User: The target is a bacterial ester cyclase: MSAQNKALVRRWINAAYNKGDWKVLDEVLAPNFVRHDDASGVTGEGPDVEKQVATLYRTAFPDLHLKIEEMVAEGNTVAVRWTATGTATGKLRDIPLSGRKVVTPGLSICRISRGKITEHFVYWDTAAFNQQITRQSAQAAVAGAH
The starting design is a 68-residue minibinder: SEREELLDRLVSELFDILDEEVSEDEDYDISREELREFLEFNVDVLRRFSPRLRREVLREFARMFIRR

Computed backbone of the complex, before any changes:
């Protein structure tokens, strides 16, 4: 049970963020899947929520990679600590990105029912992330002008 | 309240783990308010783990805030 649930979460992370394999996302995410995060502001129901978020960050960081650092599991819940790396060479909404390498640790808690992920709670330090991509760019521009 | 008391205990436990996990060439920079908001969002799922597994999950939370 725990090993199967960990494998499911590993498939999900790799499909969504490391490969952009949307067919696998439809296999591992429940139709009533819900994502909870503060960073993207994306909420909703269904696998398309994860596809939208993954597309957002893969567009900003074409070399995006999530490394799974550790997983712990009990019952229907898996917690996974990951480190996301990427180079900010793309576009993130309206924010011009600096091309700087970004390293962002994070944690996801997944709830699983009937072999599919039904909920994803994601946490990462959004202030530190924003400082790596926007503050450095904005500070450099302001300092150069004044 | 019972929920606030639980959150206070979890915040204190997470700070204890942060201090335990951080090495001399590492640090963490997170406020008590920020940790409380984080844990408040997770309190229901954390209660479902056994005490031992919950501490392991809290350790993984702590590690995401530790920097070199």
């Amino acid at each position: 049970m725990s090993a199967q649930n960990k494998a499911l979460v590993r498939r999900w992370i790799n499909a969504a963020y490391n490969k952009g394999d949307w067919k696998v996302l439809d296999e591992v995410l429940a139709p009533n899947f819900v994502r909870h995060d503060d960073a993207s502001g994306v909420t909703g129901e269904g696998p398309d929520v994860e596809k939208q978020v993954a597309t957002l960050y893969r567009t900003a960081f074409p070399d995006l990679h999530l490394k799974i650092e550790e997983m712990v599991a009990e019952g229907n819940t898996v917690a996974v600590r990951w480190t996301a790396t990427g180079t900010a060479t793309g576009k993130l909404r309206d924010i011009p990105l600096s091309g700087r390498k970004v390293v962002t640790p994070g944690l996801s808690i997944c709830r699983i029912s009937r072999g599919k992920i039904t909920e994803h709670f994601v946490y990462w330090d959004t202030a530190a992330f924003n400082q790596q991509i926007t503050r450095q760019s904005a500070q450099a521009a302001v300092a150069g002008a004044h | 309240s019972e929920r606030e008391e639980l959150l206070d205990r979890l915040v204190s436990e997470l700070f204890d783990i942060l201090d335990e996990e951080v090495s001399e060439d590492e640090d963490y920079d997170i406020s008590r308010e920020e940790l409380r908001e984080f844990l408040e969002f997770n309190v229901d799922v954390l209660r479902r783990f056994s005490p031992r597994l919950r501490r392991e999950v809290l350790r993984e939370f702590a590690r995401m805030f530790i920097r070199r």
Where do they meet?

Expert: The site is mostly strands. The binder's second helix lies against the target's Ile109, Phe121 and Tyr123, the following loop meets Glu74 and Thr77, and the third helix covers Ala79, Arg81 and Leu107. Every structure and binding outcome here is a computed prediction, not a measurement.

User: What happens if the binder's arginine 48 goes to glutamine and phenylalanine 49 to arginine?

Expert: The result is a predicted loss, with no reliable pose. Arg48 starts near the target's like-charged Arg111, while loop residue Phe49 rests on the target's Glu74 and Thr77. Removing that ring may cost more than easing the repulsion returns, but the mutations aren't tested separately.

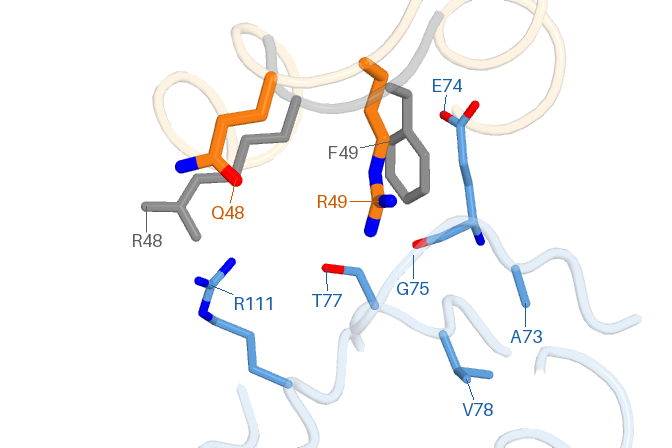
Arginine 48 to glutamine and phenylalanine 49 to arginine, overlaid on the earlier pose near Glu74, Thr77 and Arg111, with old side chains gray, new ones orange and target residues blue. Each close-up shows one of several predicted models, with close polar atoms joined by dashes; the text goes by what most predictions agree on, which may be fewer bonds.

User: And serine 50 to asparagine with glutamate 60 to aspartate?

Expert: This is also a predicted loss, and its placement is uncertain. Originally, the backbone of Ser50 hydrogen-bonds to the target's Glu74, and Glu60, on the third helix, forms a salt bridge with the target's Arg81. The shorter aspartate may reach less well, though either mutation could be responsible.

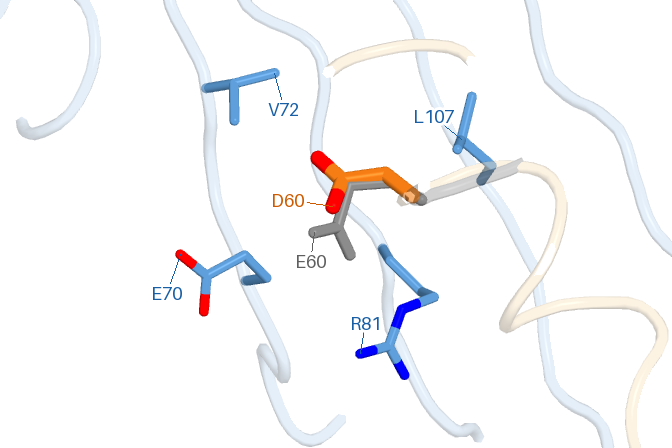
Glutamate 60 to aspartate, overlaid on the earlier pose near Glu70, Val72, Arg81 and Leu107.

User: What about glutamate 60 to arginine?

Expert: The prediction is a loss, again without a dependable pose. Glu60 lies against the target's Glu70, Arg81 and Leu107. Arginine could pair with Glu70, but it probably suffers from putting a positive charge beside Arg81.

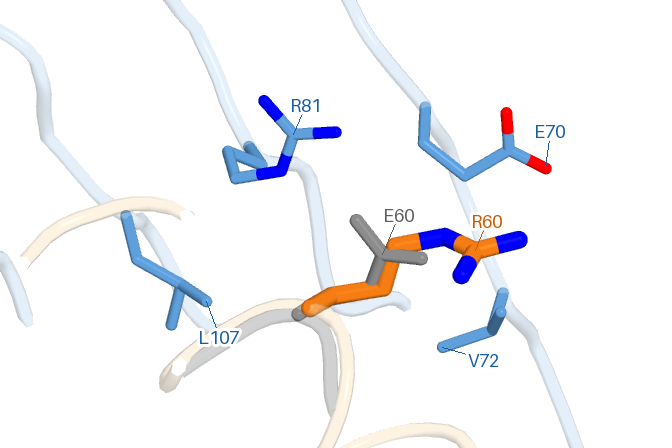
Glutamate 60 to arginine, overlaid on the earlier pose near Glu70, Arg81 and Leu107.

User: And glutamate 60 to leucine?

Expert: That brings a large predicted gain and becomes the current lead. Leu60 gives up the salt bridge but still touches the target's Glu70, Arg81 and Leu107, and adds Val72, Ala79 and Val80. Despite its charged rim, this patch seems to reward a well-fitting hydrophobic side chain more than an ion pair.

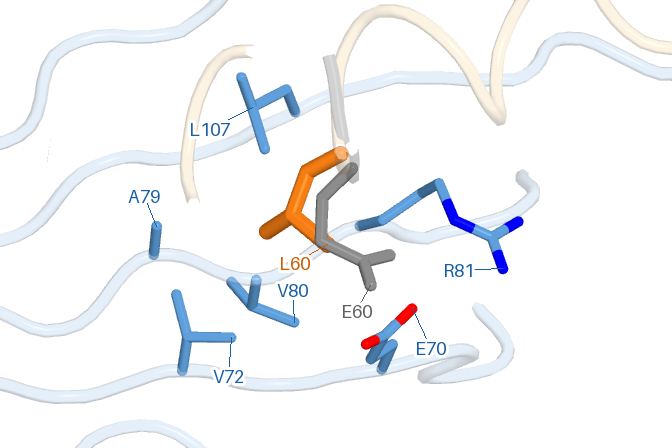
Glutamate 60 to leucine among Glu70, Val72, Ala79, Val80, Arg81 and Leu107.

User: How does that lead take leucine 53 to glutamate?

Expert: It suffers a large predicted loss. Leu53, early in the third helix, leans on the target's Glu74 and Thr77. Glu53 keeps only Glu74, and the neighboring Ser50 loses its hydrogen bond to that residue. Repulsion between the carboxylates plausibly unsettles the loop.

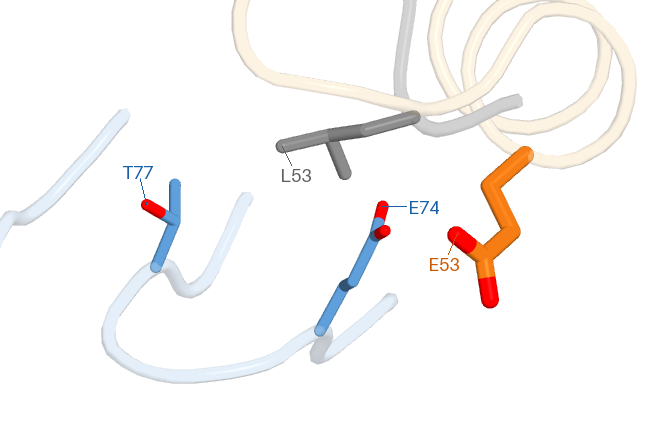
Leucine 53 to glutamate beside Glu74 and Thr77.

User: What does methionine 64 to glutamine do?

Expert: A large loss is predicted. From the third helix, Met64 spreads over the target's Arg81, Pro105, Gly106 and Leu107, whereas Gln64 touches only Gly106. The side chains are similar in length, so the polar amide probably suits this largely nonpolar surface less well.

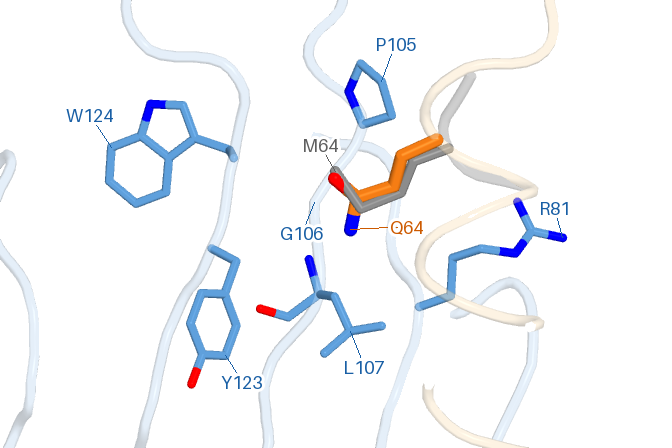
Methionine 64 to glutamine near Arg81, Pro105, Gly106 and Leu107.

User: Does leucine 53 to isoleucine make a difference?

Expert: Yes, it gives a predicted loss. Ile53 stays against the target's Glu74 but leaves Thr77. Both residues are hydrophobic, so shape may matter: isoleucine branches close to the backbone, which can be awkward where a helix sits tight against its partner.

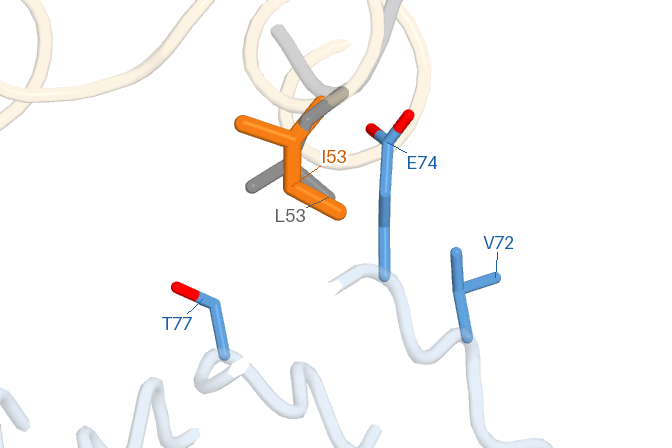
Leucine 53 to isoleucine beside Val72, Glu74 and Thr77.

User: What about arginine 48 to phenylalanine?

Expert: Predicted binding is essentially unchanged, so the current lead stays. In that lead, Arg48 on the second helix sits near the target's Arg111 but also forms a salt bridge with its Glu119. Phe48 exchanges both interactions for contact with Thr77, Arg111 and Phe121, while the binder's Leu60 and Met64 slip off Arg81. These changes may cancel.

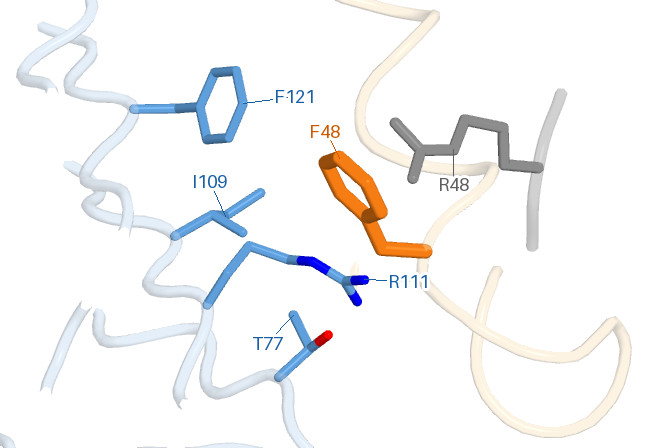
Arginine 48 to phenylalanine near Thr77, Arg111 and Phe121, with the old binder overlaid on the new pose.

User: And valine 57 to alanine?

Expert: The variant shows a large predicted loss and has no trustworthy pose. Val57, on the third helix, only grazes the target's Ala79, Leu107 and Ile109, so its contacts don't explain so big an effect. It may fill space that supports the surrounding hydrophobic packing.

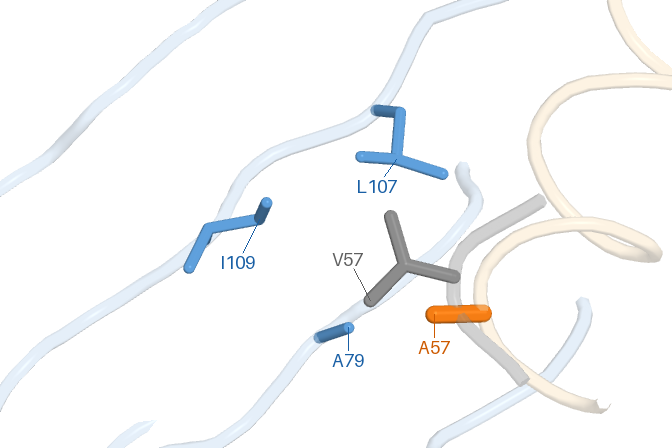
Valine 57 to alanine near Ala79, Leu107 and Ile109.

User: What comes of phenylalanine 15 to methionine plus asparagine 42 to tyrosine?

Expert: Together they are neutral in the prediction, and neither is kept. Position 15, in the first helix, has no lasting target contact either way. On the second helix, Asn42 touches the target's Tyr123, while Tyr42 also reaches Ile109 and Phe121 and hydrogen-bonds to the Tyr123 backbone. Contacts lost by the binder's Phe61 and Met64 could offset this, as could an effect of Met15 on the fold.

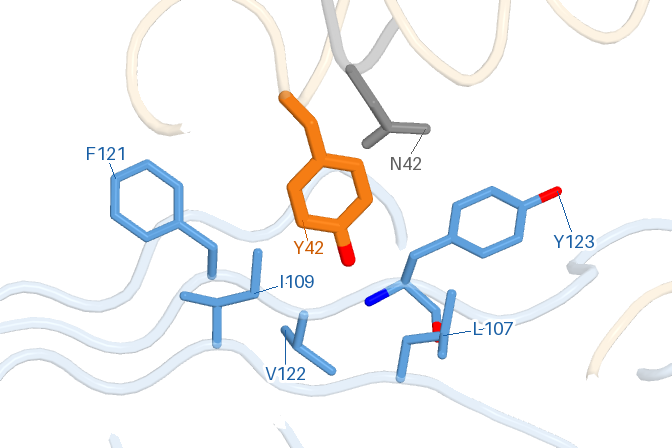
Asparagine 42 to tyrosine near Leu107, Ile109, Phe121 and Tyr123.

User: How about phenylalanine 38 to leucine?

Expert: No real change is predicted, and the lead keeps Phe38. Either side chain lies against the target's Tyr123, suggesting that this second-helix position can do its job without an aromatic ring.

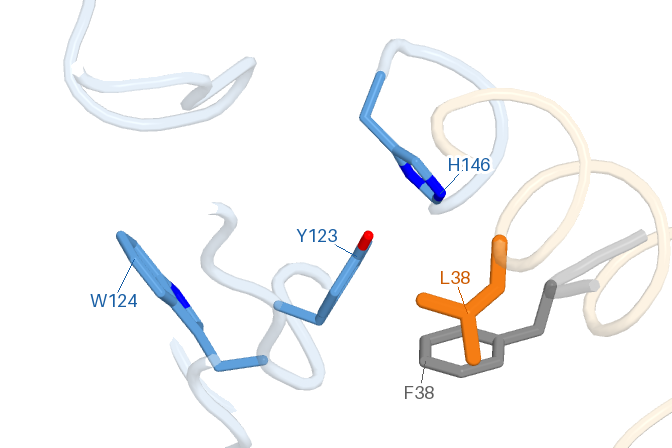
Phenylalanine 38 to leucine beside Tyr123 and Trp124.

User: And glutamate 56 to valine with valine 57 to threonine?

Expert: The pair produces a predicted loss. Position 56 touches the target's Val72 before and after. Thr57 still brushes Ala79 but no longer Leu107 or Ile109, and the binder's Leu60 and Met64 leave Arg81. A hydroxyl may be unwelcome in these nonpolar surroundings, but valine also favors helices less than glutamate, so the cause stays open.

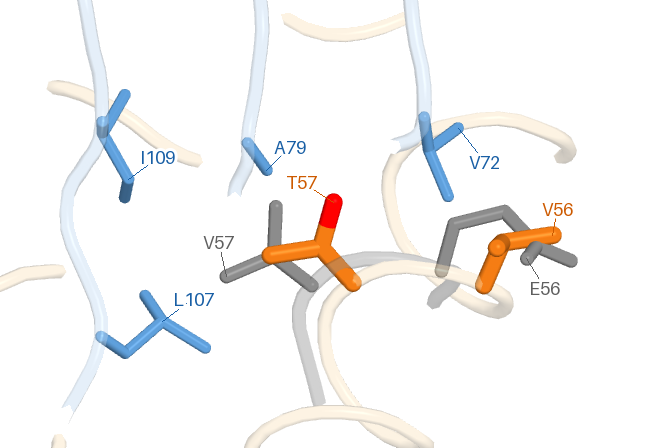
Glutamate 56 to valine and valine 57 to threonine near Val72, Ala79, Leu107 and Ile109.

User: What about valine 45 to methionine with leucine 60 to isoleucine?

Expert: They bring a large predicted loss, leaving the pose unresolved. In the lead, Val45 on the second helix touches the target's Phe121, and Leu60 fills the patch around Ala79. Methionine could be too long, or isoleucine branched in an unsuitable place; this variant can't distinguish them.

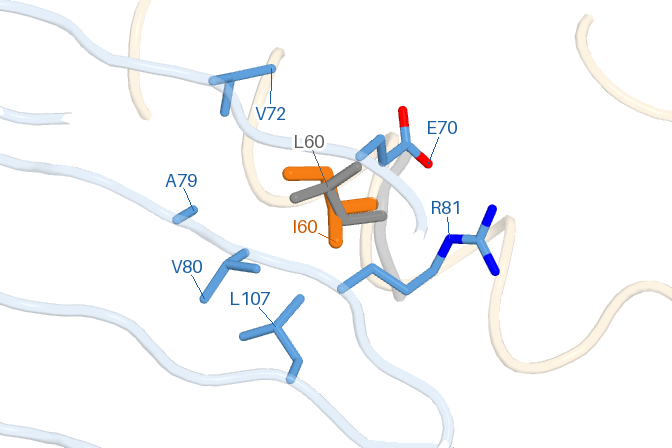
Leucine 60 to isoleucine near Glu70, Val72, Ala79, Arg81 and Leu107.

User: And asparagine 42 to tyrosine with leucine 53 to alanine?

Expert: This yields a large predicted gain, and both mutations join Leu60 in the current lead. Where Asn42 touches just the target's Tyr123, Tyr42 lies against Leu107, Ile109, Phe121 and Tyr123, and hydrogen-bonds to the backbone of Leu107, Phe121 and Tyr123. The binder's Phe41 also picks up the target's His36, Phe121 and Val122. Ala53 keeps Glu74 and releases Thr77.

Ile53 releases Thr77 too, so that contact alone can't explain the outcomes. Perhaps small alanine lets the binder settle around the tyrosine. Since Tyr42 with Met15 is neutral and Ala53 is never tried alone, the credit goes to the pair.

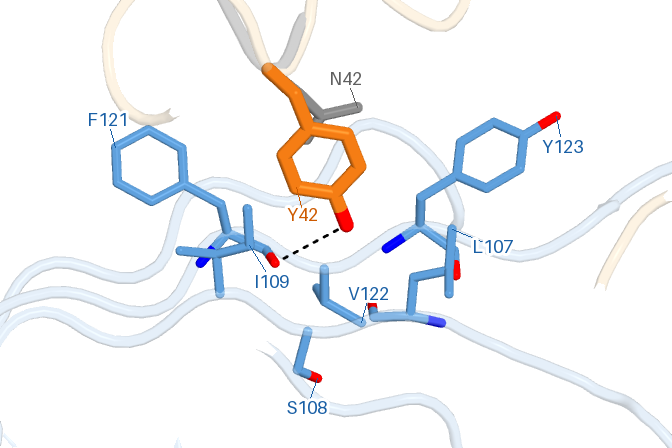
Asparagine 42 to tyrosine near Leu107, Ile109, Phe121 and Tyr123, with the old binder overlaid on the new pose.

User: From there, what about phenylalanine 15 to methionine and phenylalanine 41 to valine?

Expert: The outcome is a large predicted loss. Position 15 again stays clear of the target. Phe41, on the second helix, spans the target's His36, Asp38, Phe121, Val122 and Tyr123, but Val41 reaches only Asp38. The neighboring Tyr42 also loses Ile109 and shifts a hydrogen bond from Leu107 to Val122. The missing ring is the likelier cause, although it isn't isolated.

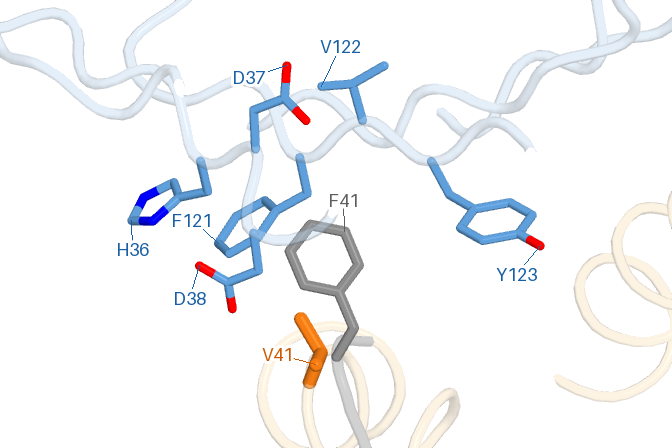
Phenylalanine 41 to valine near His36, Asp38, Phe121, Val122 and Tyr123.

User: And phenylalanine 41 to leucine with alanine 53 to serine?

Expert: Here too the predicted loss is large. Ser53 adds a hydrogen bond to the target's Glu74, but Leu41 retains only Asp38, and Tyr42 shifts as it does beside valine. The repeated pattern suggests that position 41 needs a broad ring, though both variants carry a second mutation.

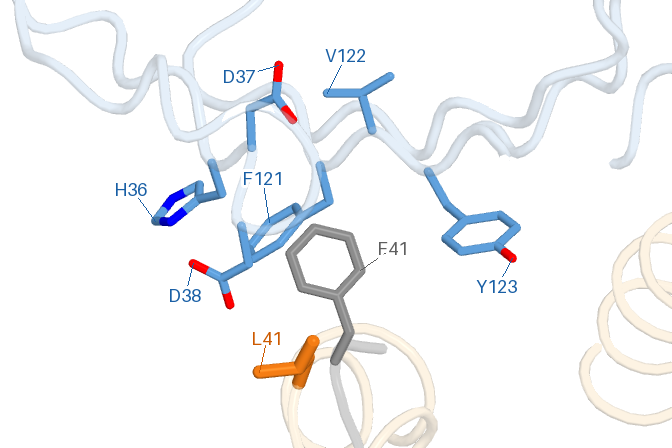
Phenylalanine 41 to leucine near His36, Asp38, Phe121, Val122 and Tyr123.

User: What does leucine 60 to phenylalanine do?

Expert: It leads to a predicted loss. Phe60 covers much the same target patch, trading Met71 for Val72 and Leu107, and the binder's Arg67 gains a salt bridge with the target's Asp125. However, the binder's Phe41 leaves Phe121 and Val122, and its Phe38 leaves Leu107. The bulkier ring may tilt the binder at the second helix's expense.

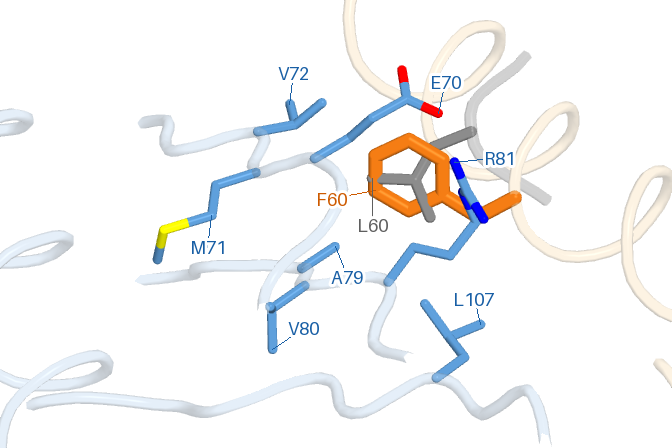
Leucine 60 to phenylalanine among Glu70, Met71, Val72, Ala79, Arg81 and Leu107.

User: Which design comes out best overall?

Expert: It combines glutamate 60 to leucine, asparagine 42 to tyrosine and leucine 53 to alanine, for a large predicted gain over the start and a confidently modelled interface.
Its sequence is: SEREELLDRLVSELFDILDEEVSEDEDYDISREELREFLEFYVDVLRRFSPRARREVLRLFARMFIRR

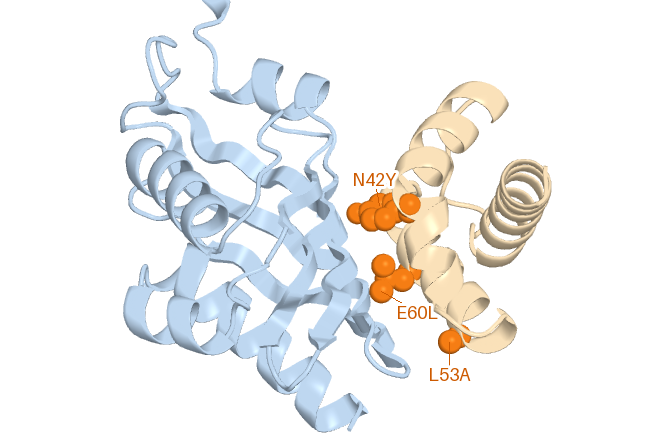
The final complex, with the target pale blue, the binder pale orange and the side chains that differ from the start as orange spheres.

User: So what does this target want from a binder?

Expert: The predictions favor well-fitted hydrophobic side chains across its strands. On the binder's second helix, that means an aromatic Phe41 near the target's His36 and Phe121, and Tyr42 bonding to strand backbone, paired with a small Ala53 beside the target's Glu74. On the third helix, they favor Val57, Leu60 over the target's Ala79, and Met64 over its Pro105 to Leu107. Val45 and the loop's Phe49 and Ser50 look worth keeping, though they are only changed in pairs. Position 38 tolerates leucine, and 48 phenylalanine.

They argue against a negative charge or isoleucine at 53, charge or extra bulk at 60, a polar amide at 64, and smaller side chains at 57 and probably 41. Extra contacts or hydrogen bonds don't guarantee a predicted gain, especially when another part of the interface loosens.